Changing a nanobody against the ribonuclease P protein, round by round

The target was the ribonuclease P protein component from Bacteria candidate phyla.

Target sequence: MIAKKHRFYGQGGIRYINRKGSTVRGSLFTVRYVPNKRPASYRAAVVVSKKVTKSAPKRNRIRRRLYELMRTEMGARVLGYDIVIIVFSDKLATMPPQELKAHLSEVLAQVGATS

Starting nanobody, numbered sequentially along its chain: QVQLVESGGGPVEAGGSLRLSCAASGRTDEIDLMAWFRQAPGKEREFLSVLFWSDGATSIADSVKGRFTMSRDPAKITVYLQMNGLKPEDTAVYYCAAFELPDDGDSDDGDDEMDWGQGTQVTVSS

Structure prediction before any mutation:
């Protein structure tokens, strides 16, 4: 769904962001992020725990919906950062598209707001 | 293996407060985050709060924002849930969870190997 250049492959990138990154708090999901050295690029991952829902189709739907928003609309808002979106609500699988977009936009607008 | 033990539940009057604790033991050096969930009778398990172990950052669900606060004691690998202004609808079994995040961008690998605690009952009387 998201382009290959925007994905994390190998070598503990998600672990690094979790351990060294900053947090943007959201009610349904949380974003952790780090600056990267590429002001025209970003990487993103979506993590959905089995503790949120045991339904793999629901977890996959949440990931697909969020990656699609990153690909089509939201990636430009996080250029210069690598991010991990950590999901804690299965409501993201079925909520109306406009509502999902609003939640993600609100959270991503805060990436890099402090420094 | 990580072992989680919740405590601090019990009966409480509406408007009252309780502080729940969850102590982690075993292989705790791999915990990336700890979370509180609850399950009321006949309902699905509900997310309440998460704490990121590396810096203590927290997030809390809208349903309890302003009333519940999550915190930690980093010396003991222990998290707390402070619950104020309790209501009968807060009656539930409260569960602690801990888990390790994945190492790579393939987030569907099922890397959540950590268990739940046994749960602690909170009963709020009207």
């Amino acid at each position: 769904m998201i382009a290959k250049k925007h994905r994390f492959y190998g070598q503990g990138g998600i672990r690094y962001i979790n351990r060294k990154g900053s947090t943007v708090r959201g009610s349904l999901f949380t974003v952790r992020y780090v600056p990267n050295k590429r002001p025209a690029s970003y990487r993103a991952a979506v993590v959905v725990s089995k503790k949120v829902t045991k339904s793999a189709p629901k977890r996959n739907r949440i990931r697909r919906r969020l990656y699609e928003l990153m690909r089509t609309e939201m990636g430009a808002r996080v250029l210069g950062y690598d991010i991990v979106i950590i999901v804690f609500s299965d409501k993201l699988a079925t909520m109306p598209p406009q509502e999902l977009k609003a939640h993600l936009s609100e959270v991503l607008a805060q990436v890099g707001a402090t420094s | 293996q990580v072992q989680l033990v919740e405590s601090g539940g019990g009966p409480v009057e509406a408007g009252g407060s309780l502080r729940l604790s969850c102590a982690a033991s075993g292989r705790t050096d791999e915990i990336d985050l700890m979370a509180w969930f609850r399950q009321a009778p006949g309902k699905e398990r509900e997310f309440l709060s998460v704490l990121f172990w590396s810096d203590g950052a927290t997030s809390i669900a809208d349903s309890v924002k302003g009333r519940f606060t999550m915190s930690r004691d980093p010396a003991k690998i222990t998290v707390y849930l402070q619950m104020n202004g309790l209501k009968p609808e807060d009656t539930a079994v409260y569960y602690c969870a801990a888990f390790e995040l994945p190492d790579d961008g393939d987030s569907d690998d099922g890397d959540d190997e950590m268990d739940w605690g046994q749960g602690t009952q909170v009963t709020v009387s009207s």

All structures here came from models, and effects on binding were predicted by scoring those interfaces, not measured.

1. The first round made the substitution F52H in CDR2, where the binder's Phe52 had rested against the target's Thr30, Arg32 and Ile86. Predicted affinity was essentially unchanged, so the starting design remained the template. Histidine kept the Arg32 contact and hydrogen-bonded to Thr30, while the binder's Ser59 lost its own bond to that threonine. The gains and losses probably cancelled.

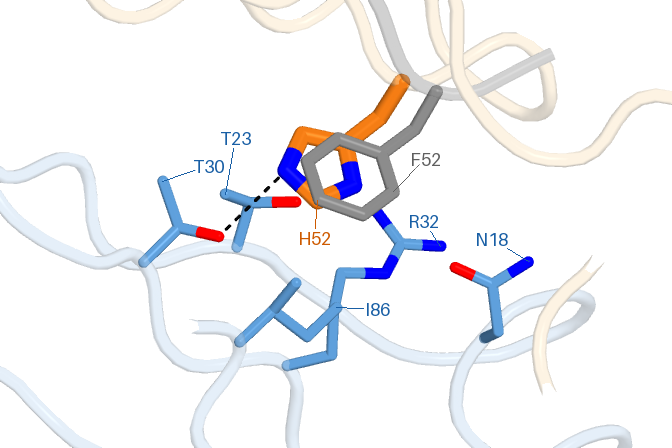
F52H beside the target's Thr30, Arg32 and Ile86, with the old side chain gray, the new one orange and target residues blue. Dashes in these pictures mark polar contacts in a single prediction; the text follows the consensus of the predictions, so the two can differ.

2. Next came M114D in CDR3, replacing a methionine that only grazed the target's Lys51. Predicted affinity rose, and this design became the template. Asp114 had no persistent partner, so direct contacts did not explain the gain. A negative charge may simply have suited this lysine-rich region better than a hydrophobic side chain.

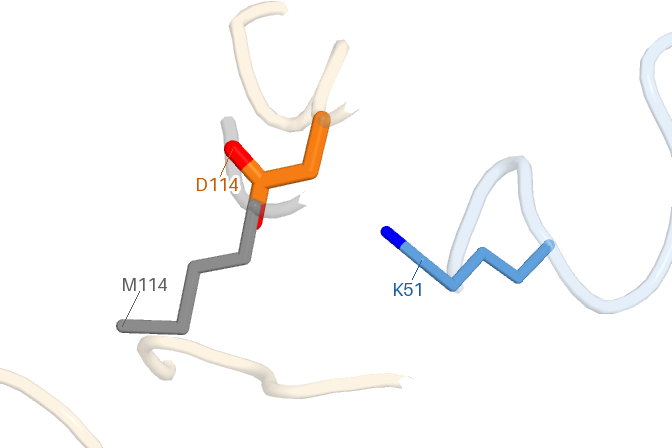
M114D near the target's Lys51.

3. This round combined S59H, D104Y, D109Y and G110R. The binder's Ser59 had brushed the target's Arg25, Gly26 and Thr30, Asp104 had touched Gly10, and Gly110 had no regular partner. Asp109 had contacted the target's Ser49 and Lys50 and formed a salt bridge with Arg59. The variant scored below the template. His59 bonded to the target's Gly26 backbone, Tyr104 stayed on Gly10, and Tyr109 lay along Val47 to Ser49, without the salt bridge. Removing two acids and adding an unpaired arginine plausibly hurt against so basic a surface.

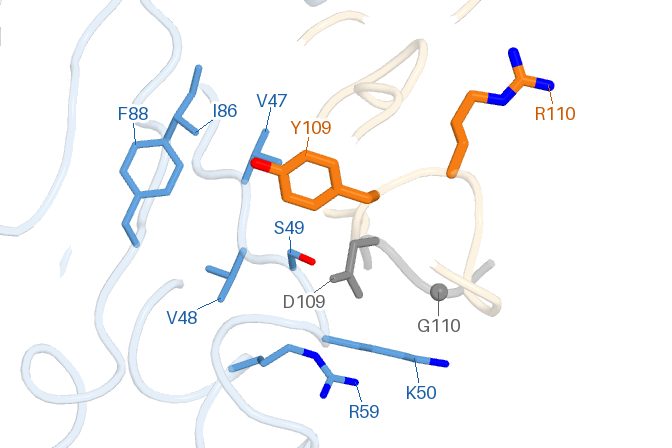
D109Y and G110R with the target's Val47 to Lys50 and Arg59.

4. F52H returned, with G105P, D108Q and E113D. The binder's Phe52 had sat on the target's Thr30, Arg32 and Ile86, and Asp108 had paired with Arg63. Gly105 had skimmed the target around Ile14 and Ala45, and Glu113 had grazed Lys50. Predicted affinity rose, and all four were carried forward. His52 bonded to the target's Thr30 and touched Thr23 and Arg32, and Pro105 settled on Ile14 and Ala45, while Gln108 and Asp113 made only faint contacts. Proline may have added hydrophobic contact and stiffened the loop, but its share could not be separated.

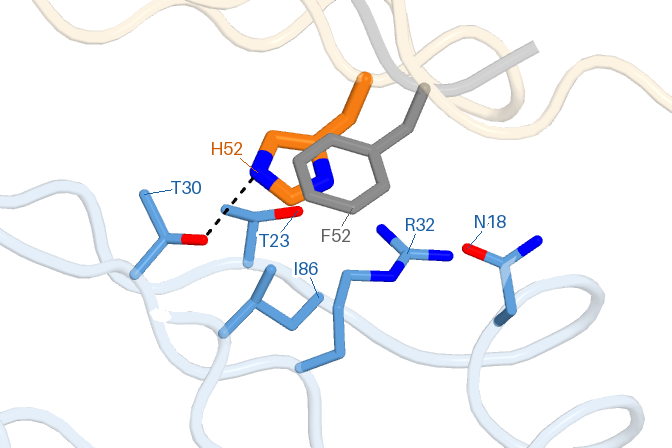
F52H among the target's Thr23, Thr30, Arg32 and Ile86.

5. The substitutions were D32G, E100D, D111N and D112S. The binder's Asp32 had hydrogen-bonded to the target's Asn18, Glu100 had paired with Arg15, Asp111 had engaged Ser49 and the Lys50 backbone, and Asp112 had brushed Lys50. Predicted affinity fell. Ser112 gained a backbone bond to the target's Lys51, but the other three positions lost most of their contacts. Those losses, along with three fewer negative charges, were the likely cause.

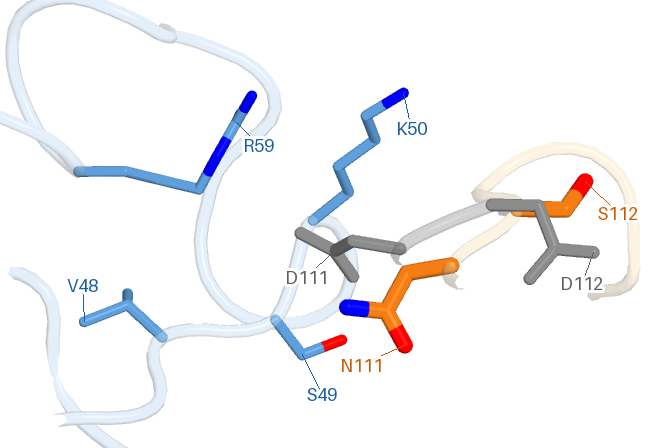
D111N and D112S near the target's Ser49, Lys50 and Arg59.

6. Q108D restored the original aspartate where the binder's Gln108 had lightly touched the target's Lys50 and Arg63. The design scored level with the template, and glutamine stayed. Asp108 formed salt bridges with the target's Arg59 and Arg63, while the binder's Leu33 and His52 lost contact with Phe88 and Thr23, respectively. Exposed salt bridges must compete with water, which may explain why these brought no net benefit.

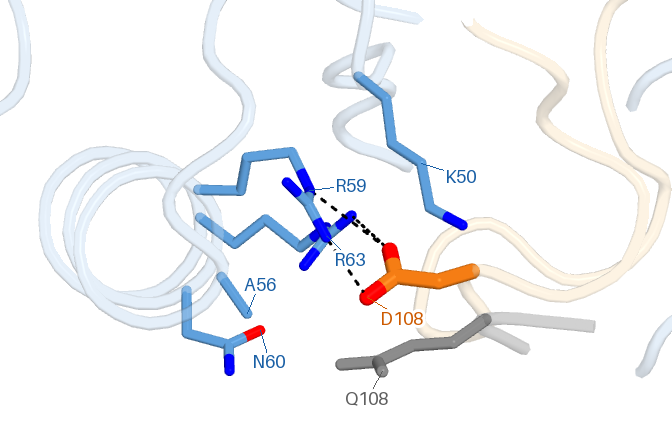
Q108D with the target's Lys50, Arg59 and Arg63.

7. D32Y changed the CDR1 aspartate that had leaned on the target's Asn18 and hydrogen-bonded to it. Predicted affinity fell sharply. Tyrosine still touched Asn18 but made no hydrogen bond, and the binder's His52 lost its bond to Thr30, while Leu101 left Ile86. This single substitution suggested that the site favored a small acidic side chain, and that a bulky ring disturbed the neighboring loops.

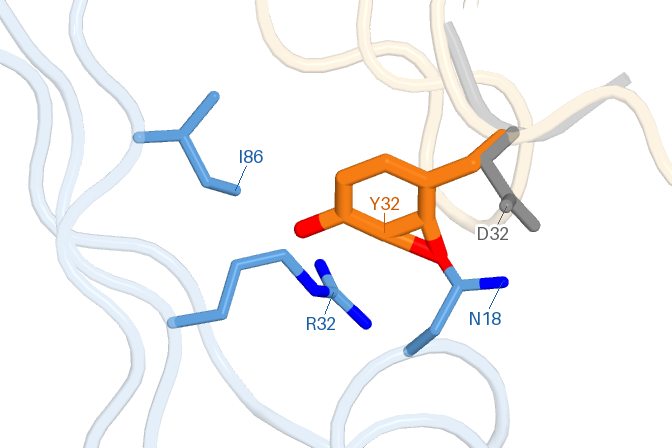
D32Y beside the target's Asn18, Arg32 and Ile86.

8. V50I, S54Y, D55F and D111Y were tried together. The binder's Val50 had rested on the target's Phe88, and Ser54 had bonded to Arg32 and the Asn18 backbone. Asp55 had held the target's Thr23 and Arg32, and Asp111 had held Ser49 and Lys50. This design scored far below the template. Ile50 kept its contact, but Tyr54 and Phe55 lay against the target's Arg19, and Tyr111 found no lasting partner. The rings apparently could not replace the original hydrogen bonds and the salt bridge to Arg32.

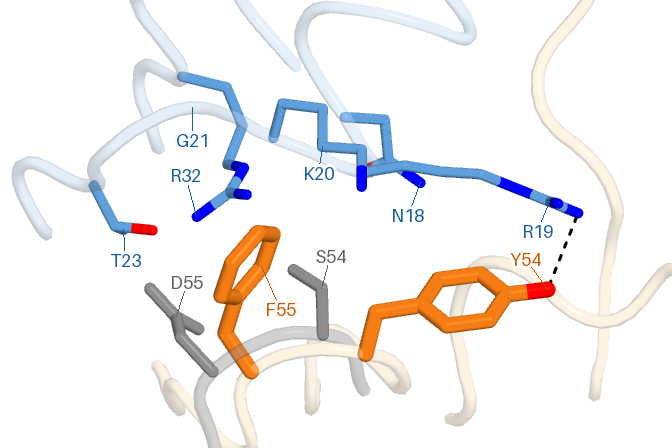
D55F and S54Y with the target's Asn18, Arg19, Lys20, Thr23 and Arg32.

9. This round introduced H52D, A98I, Q108T and D115I. The binder's His52 had contacted the target's Thr23, Thr30 and Arg32, and Ala98 had made a backbone bond to Lys51. Gln108 and Asp115 had been only loosely engaged, near the target's Arg63 and Lys51. Predicted affinity fell. Asp52 formed salt bridges with the target's Arg25 and Arg32, but the binder's Ser54 lost its bonds to Asn18 and Arg32. The other three substitutions changed few contacts. The new charge may have upset the polar network around CDR2.

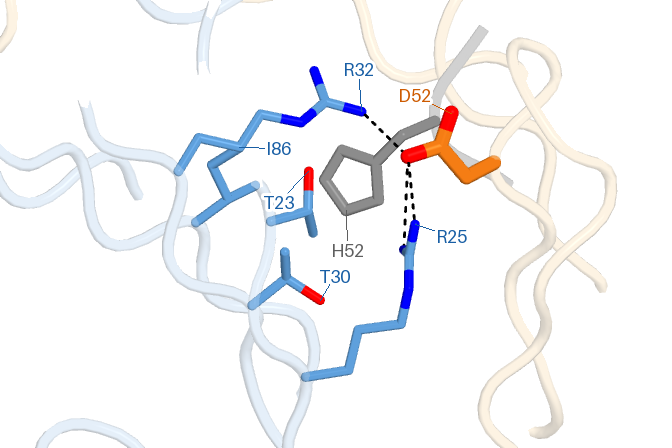
H52D with the target's Arg25, Thr30 and Arg32.

10. Here the set was H52F, A57S, T58P and D103A. The binder's His52 had bonded to the target's Thr30, Ala57 had touched Thr23, Thr58 had made a backbone bond to Arg25, and Asp103 had engaged Gln11 and Gly12. The result scored below the template. Phe52 regained its original packing, Ser57 bonded to the target's Arg25, and Pro58 kept the backbone bond. However, Ala103 was barely engaged, and the binder's Asp55 and Ser59 lost bonds to Thr23 and Gly26, which perhaps outweighed the gains.

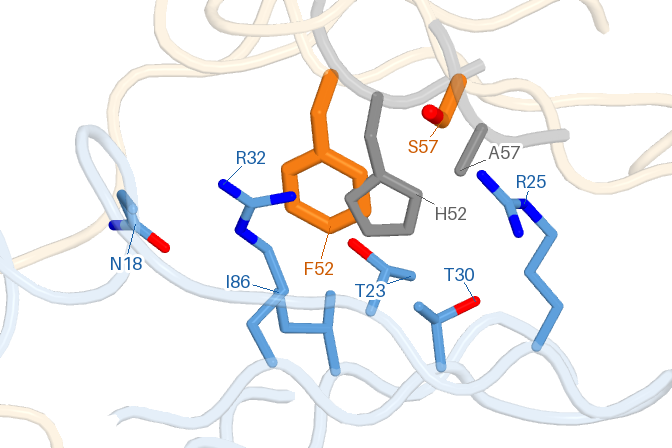
H52F and A57S near the target's Thr23, Arg25, Thr30 and Arg32.

11. V50I, H52Y, A57E and D111N followed. The binder's Val50 had touched the target's Phe88, His52 and Ala57 had shared Thr23, and Asp111 had contacted Ser49 and Lys50. Again predicted affinity fell. Ile50 stayed on the target's Phe88, Tyr52 kept the bond to Thr30, and Glu57 paired with Arg25. But positions 52, 55 and 57 all let go of Thr23, and Asn111 disengaged. Either loss could have contributed.

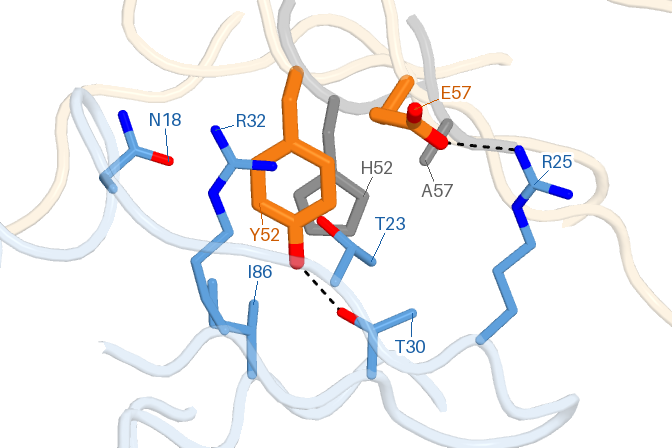
H52Y and A57E near the target's Thr23, Arg25, Thr30 and Arg32.

12. P105L replaced the CDR3 proline lying on the target's Ile14 and Ala45. Predicted affinity held steady, and proline was retained. Leucine covered the same two residues, and the binder's Asp109 gained salt bridges with the target's Arg59 and Arg63. The patch seemed to accept either nonpolar side chain, so proline's rigidity was probably not essential.

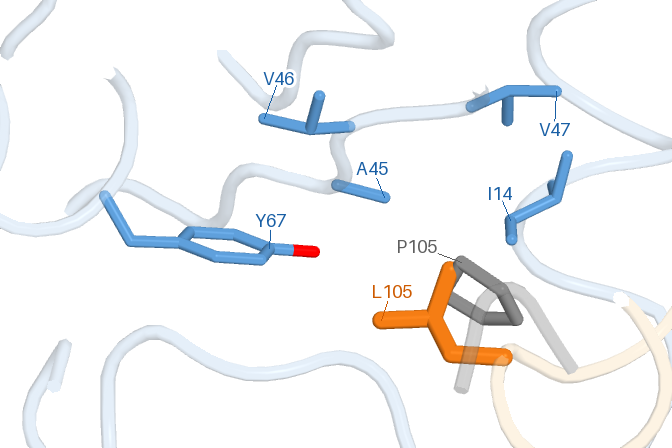
P105L against the target's Ile14 and Ala45.

13. The round brought together A57D, Q108E, D111L and D115W. The binder's Ala57 had touched the target's Thr23, and Asp111 had engaged Ser49 and Lys50, while Gln108 and Asp115 had only marginal contacts. Predicted affinity fell steeply. Asp57 paired with the target's Arg25, and Glu108 with Arg59 and Arg63. Yet Leu111 shifted to the target's Val47, Trp115 barely reached Lys51, and His52 lost its bond to Thr30. Placing hydrophobic side chains near the lysines may have cost more than the salt bridges returned.

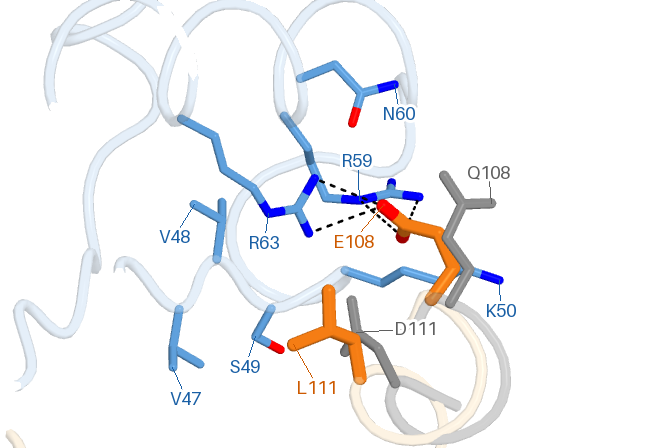
D111L and Q108E with the target's Val47 to Lys50, Arg59 and Arg63.

14. H52F was paired with D103E, Q108E and D109P. The binder's His52 had bonded to the target's Thr30, Asp103 had engaged Gln11 and Gly12, Gln108 had grazed Lys50 and Arg63, and Asp109 had been unpartnered. The variant scored about even with the template, which was kept. Phe52 reached the target's Ile86, Pro109 touched Lys50, and both glutamates made only slight contact. The binder's Ser59 took over the bond to Thr30, consistent with the even exchange in round 1.

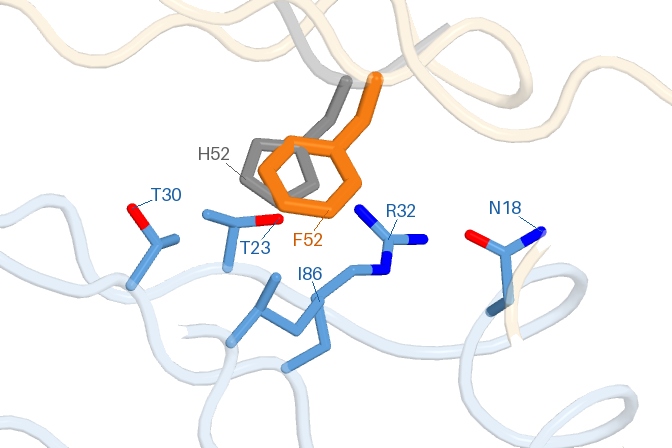
H52F beside the target's Thr30, Arg32 and Ile86.

15. L101Y altered the CDR3 leucine that had nestled against the target's Asn18 and Ile86. The design scored below the template. Tyrosine left Ile86 for Arg19, and the whole nanobody shifted on the target. New salt bridges appeared, but the binder's Asp32 lost its hold on Asn18. The larger ring probably did not fit the space that leucine had filled.

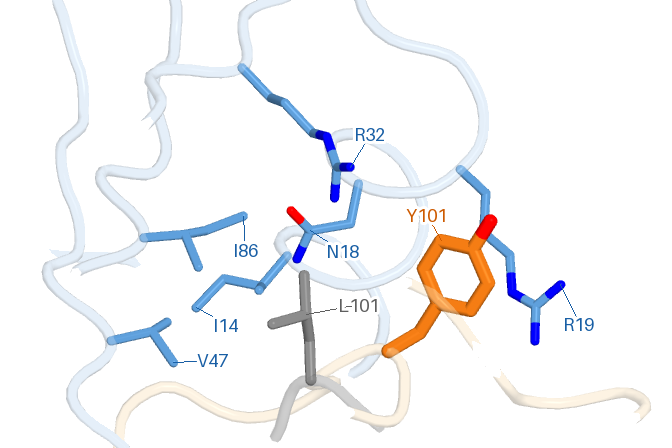
L101Y with the target's Asn18, Arg19 and Ile86.

16. A57T changed the CDR2 alanine resting on the target's Thr23. Predicted affinity rose, making this the new template. Threonine kept Thr23 and also packed against Arg25, so modest extra bulk likely improved the fit. Serine, glutamate and aspartate had also reached Arg25, through polar interactions, but their accompanying substitutions prevented a direct comparison.

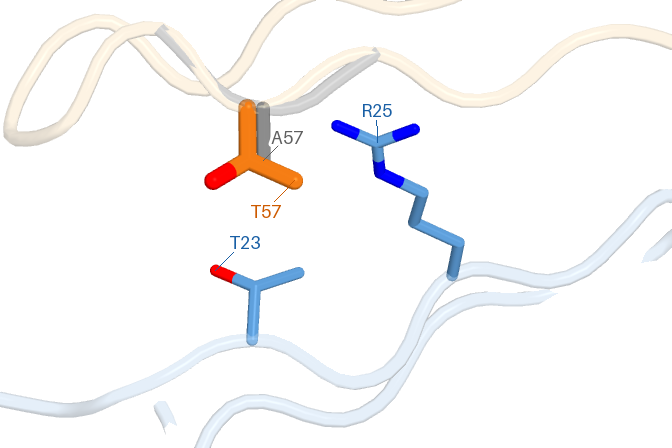
A57T against the target's Thr23 and Arg25.

17. S54N, D103E, D106Y and S107D were made together. The binder's Ser54 had contacted the target's Asn18, Arg19 and Arg32, Asp103 had touched Gly10, Asp106 had grazed Tyr67, and Ser107 had no stable contact. The variant scored above the template and replaced it. Tyr106 packed among the target's Arg7, Phe8, Ala45 and Tyr67 and hydrogen-bonded to the backbones of Phe8 and Ala44. Asn54 kept the Asn18 backbone bond, Glu103 touched Gln11, and Asp107 stayed free, while the binder's Gln108 gained bonds to Val46 and Arg63. The tyrosine's combination of packing and hydrogen bonding was the most plausible explanation, though it was never tested alone.

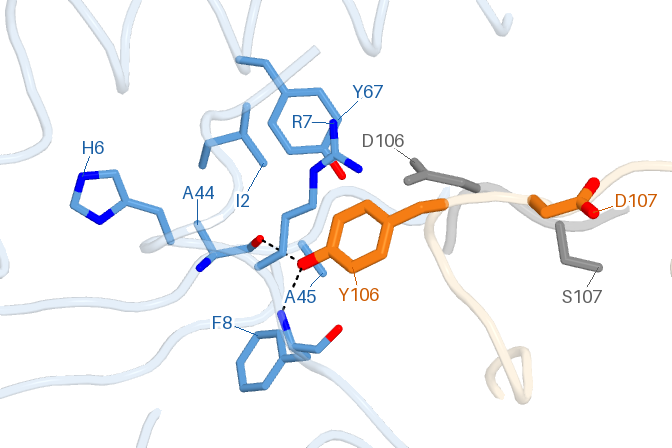
D106Y and S107D with the target's Arg7, Phe8, Ala44, Ala45 and Tyr67.

The design from round 17 was the best overall. It carried F52H, S54N, A57T, D103E, G105P, D106Y, S107D, D108Q, E113D and M114D, and its predicted affinity was far above that of the start, with a confidently modelled interface.

Final sequence: QVQLVESGGGPVEAGGSLRLSCAASGRTDEIDLMAWFRQAPGKEREFLSVLHWNDGTTSIADSVKGRFTMSRDPAKITVYLQMNGLKPEDTAVYYCAAFELPEDPYDQDGDDDDDWGQGTQVTVSS

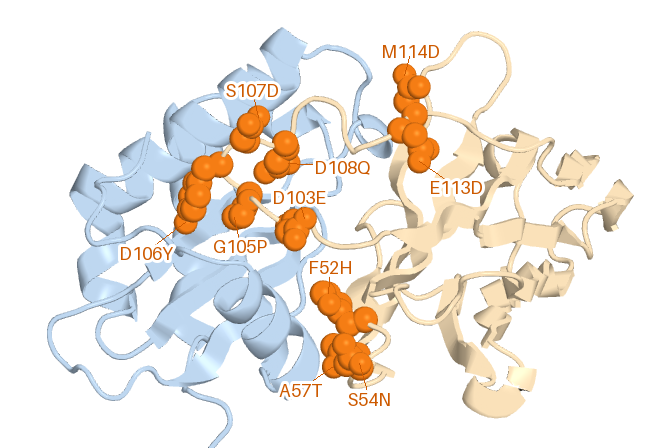
The final complex, with the target pale blue, the binder pale orange and side chains that differ from the start as orange spheres.

On the target's face running from Asn18 to Arg32, the predictions favored compact, polar binder residues: Asp32 at Asn18, serine or asparagine at 54, Asp55 at Arg32, and Thr57 against Thr23 and Arg25. Position 52 accepted histidine or phenylalanine. The binder's Leu33, Phe47 and Val50 provided nonpolar cover for the target's Phe88.

In CDR3, they favored leucine at 101 against the target's Ile86, proline or leucine at 105 on Ile14 and Ala45, and, with less certainty, tyrosine at 106 between Phe8 and Tyr67. Near the target's Ser49, Lys50 and Lys51, they favored keeping binder positions 111 to 115 acidic, with Phe99 and Trp116 packed against Lys51.

The predictions argued against tyrosine at binder positions 32 and 101 and, from combined substitutions only, against stripping acids from the latter part of CDR3 or placing rings at 54 and 55. Extra salt bridges were no guarantee of higher predicted affinity on this basic target, especially when existing hydrogen bonds and packing were lost.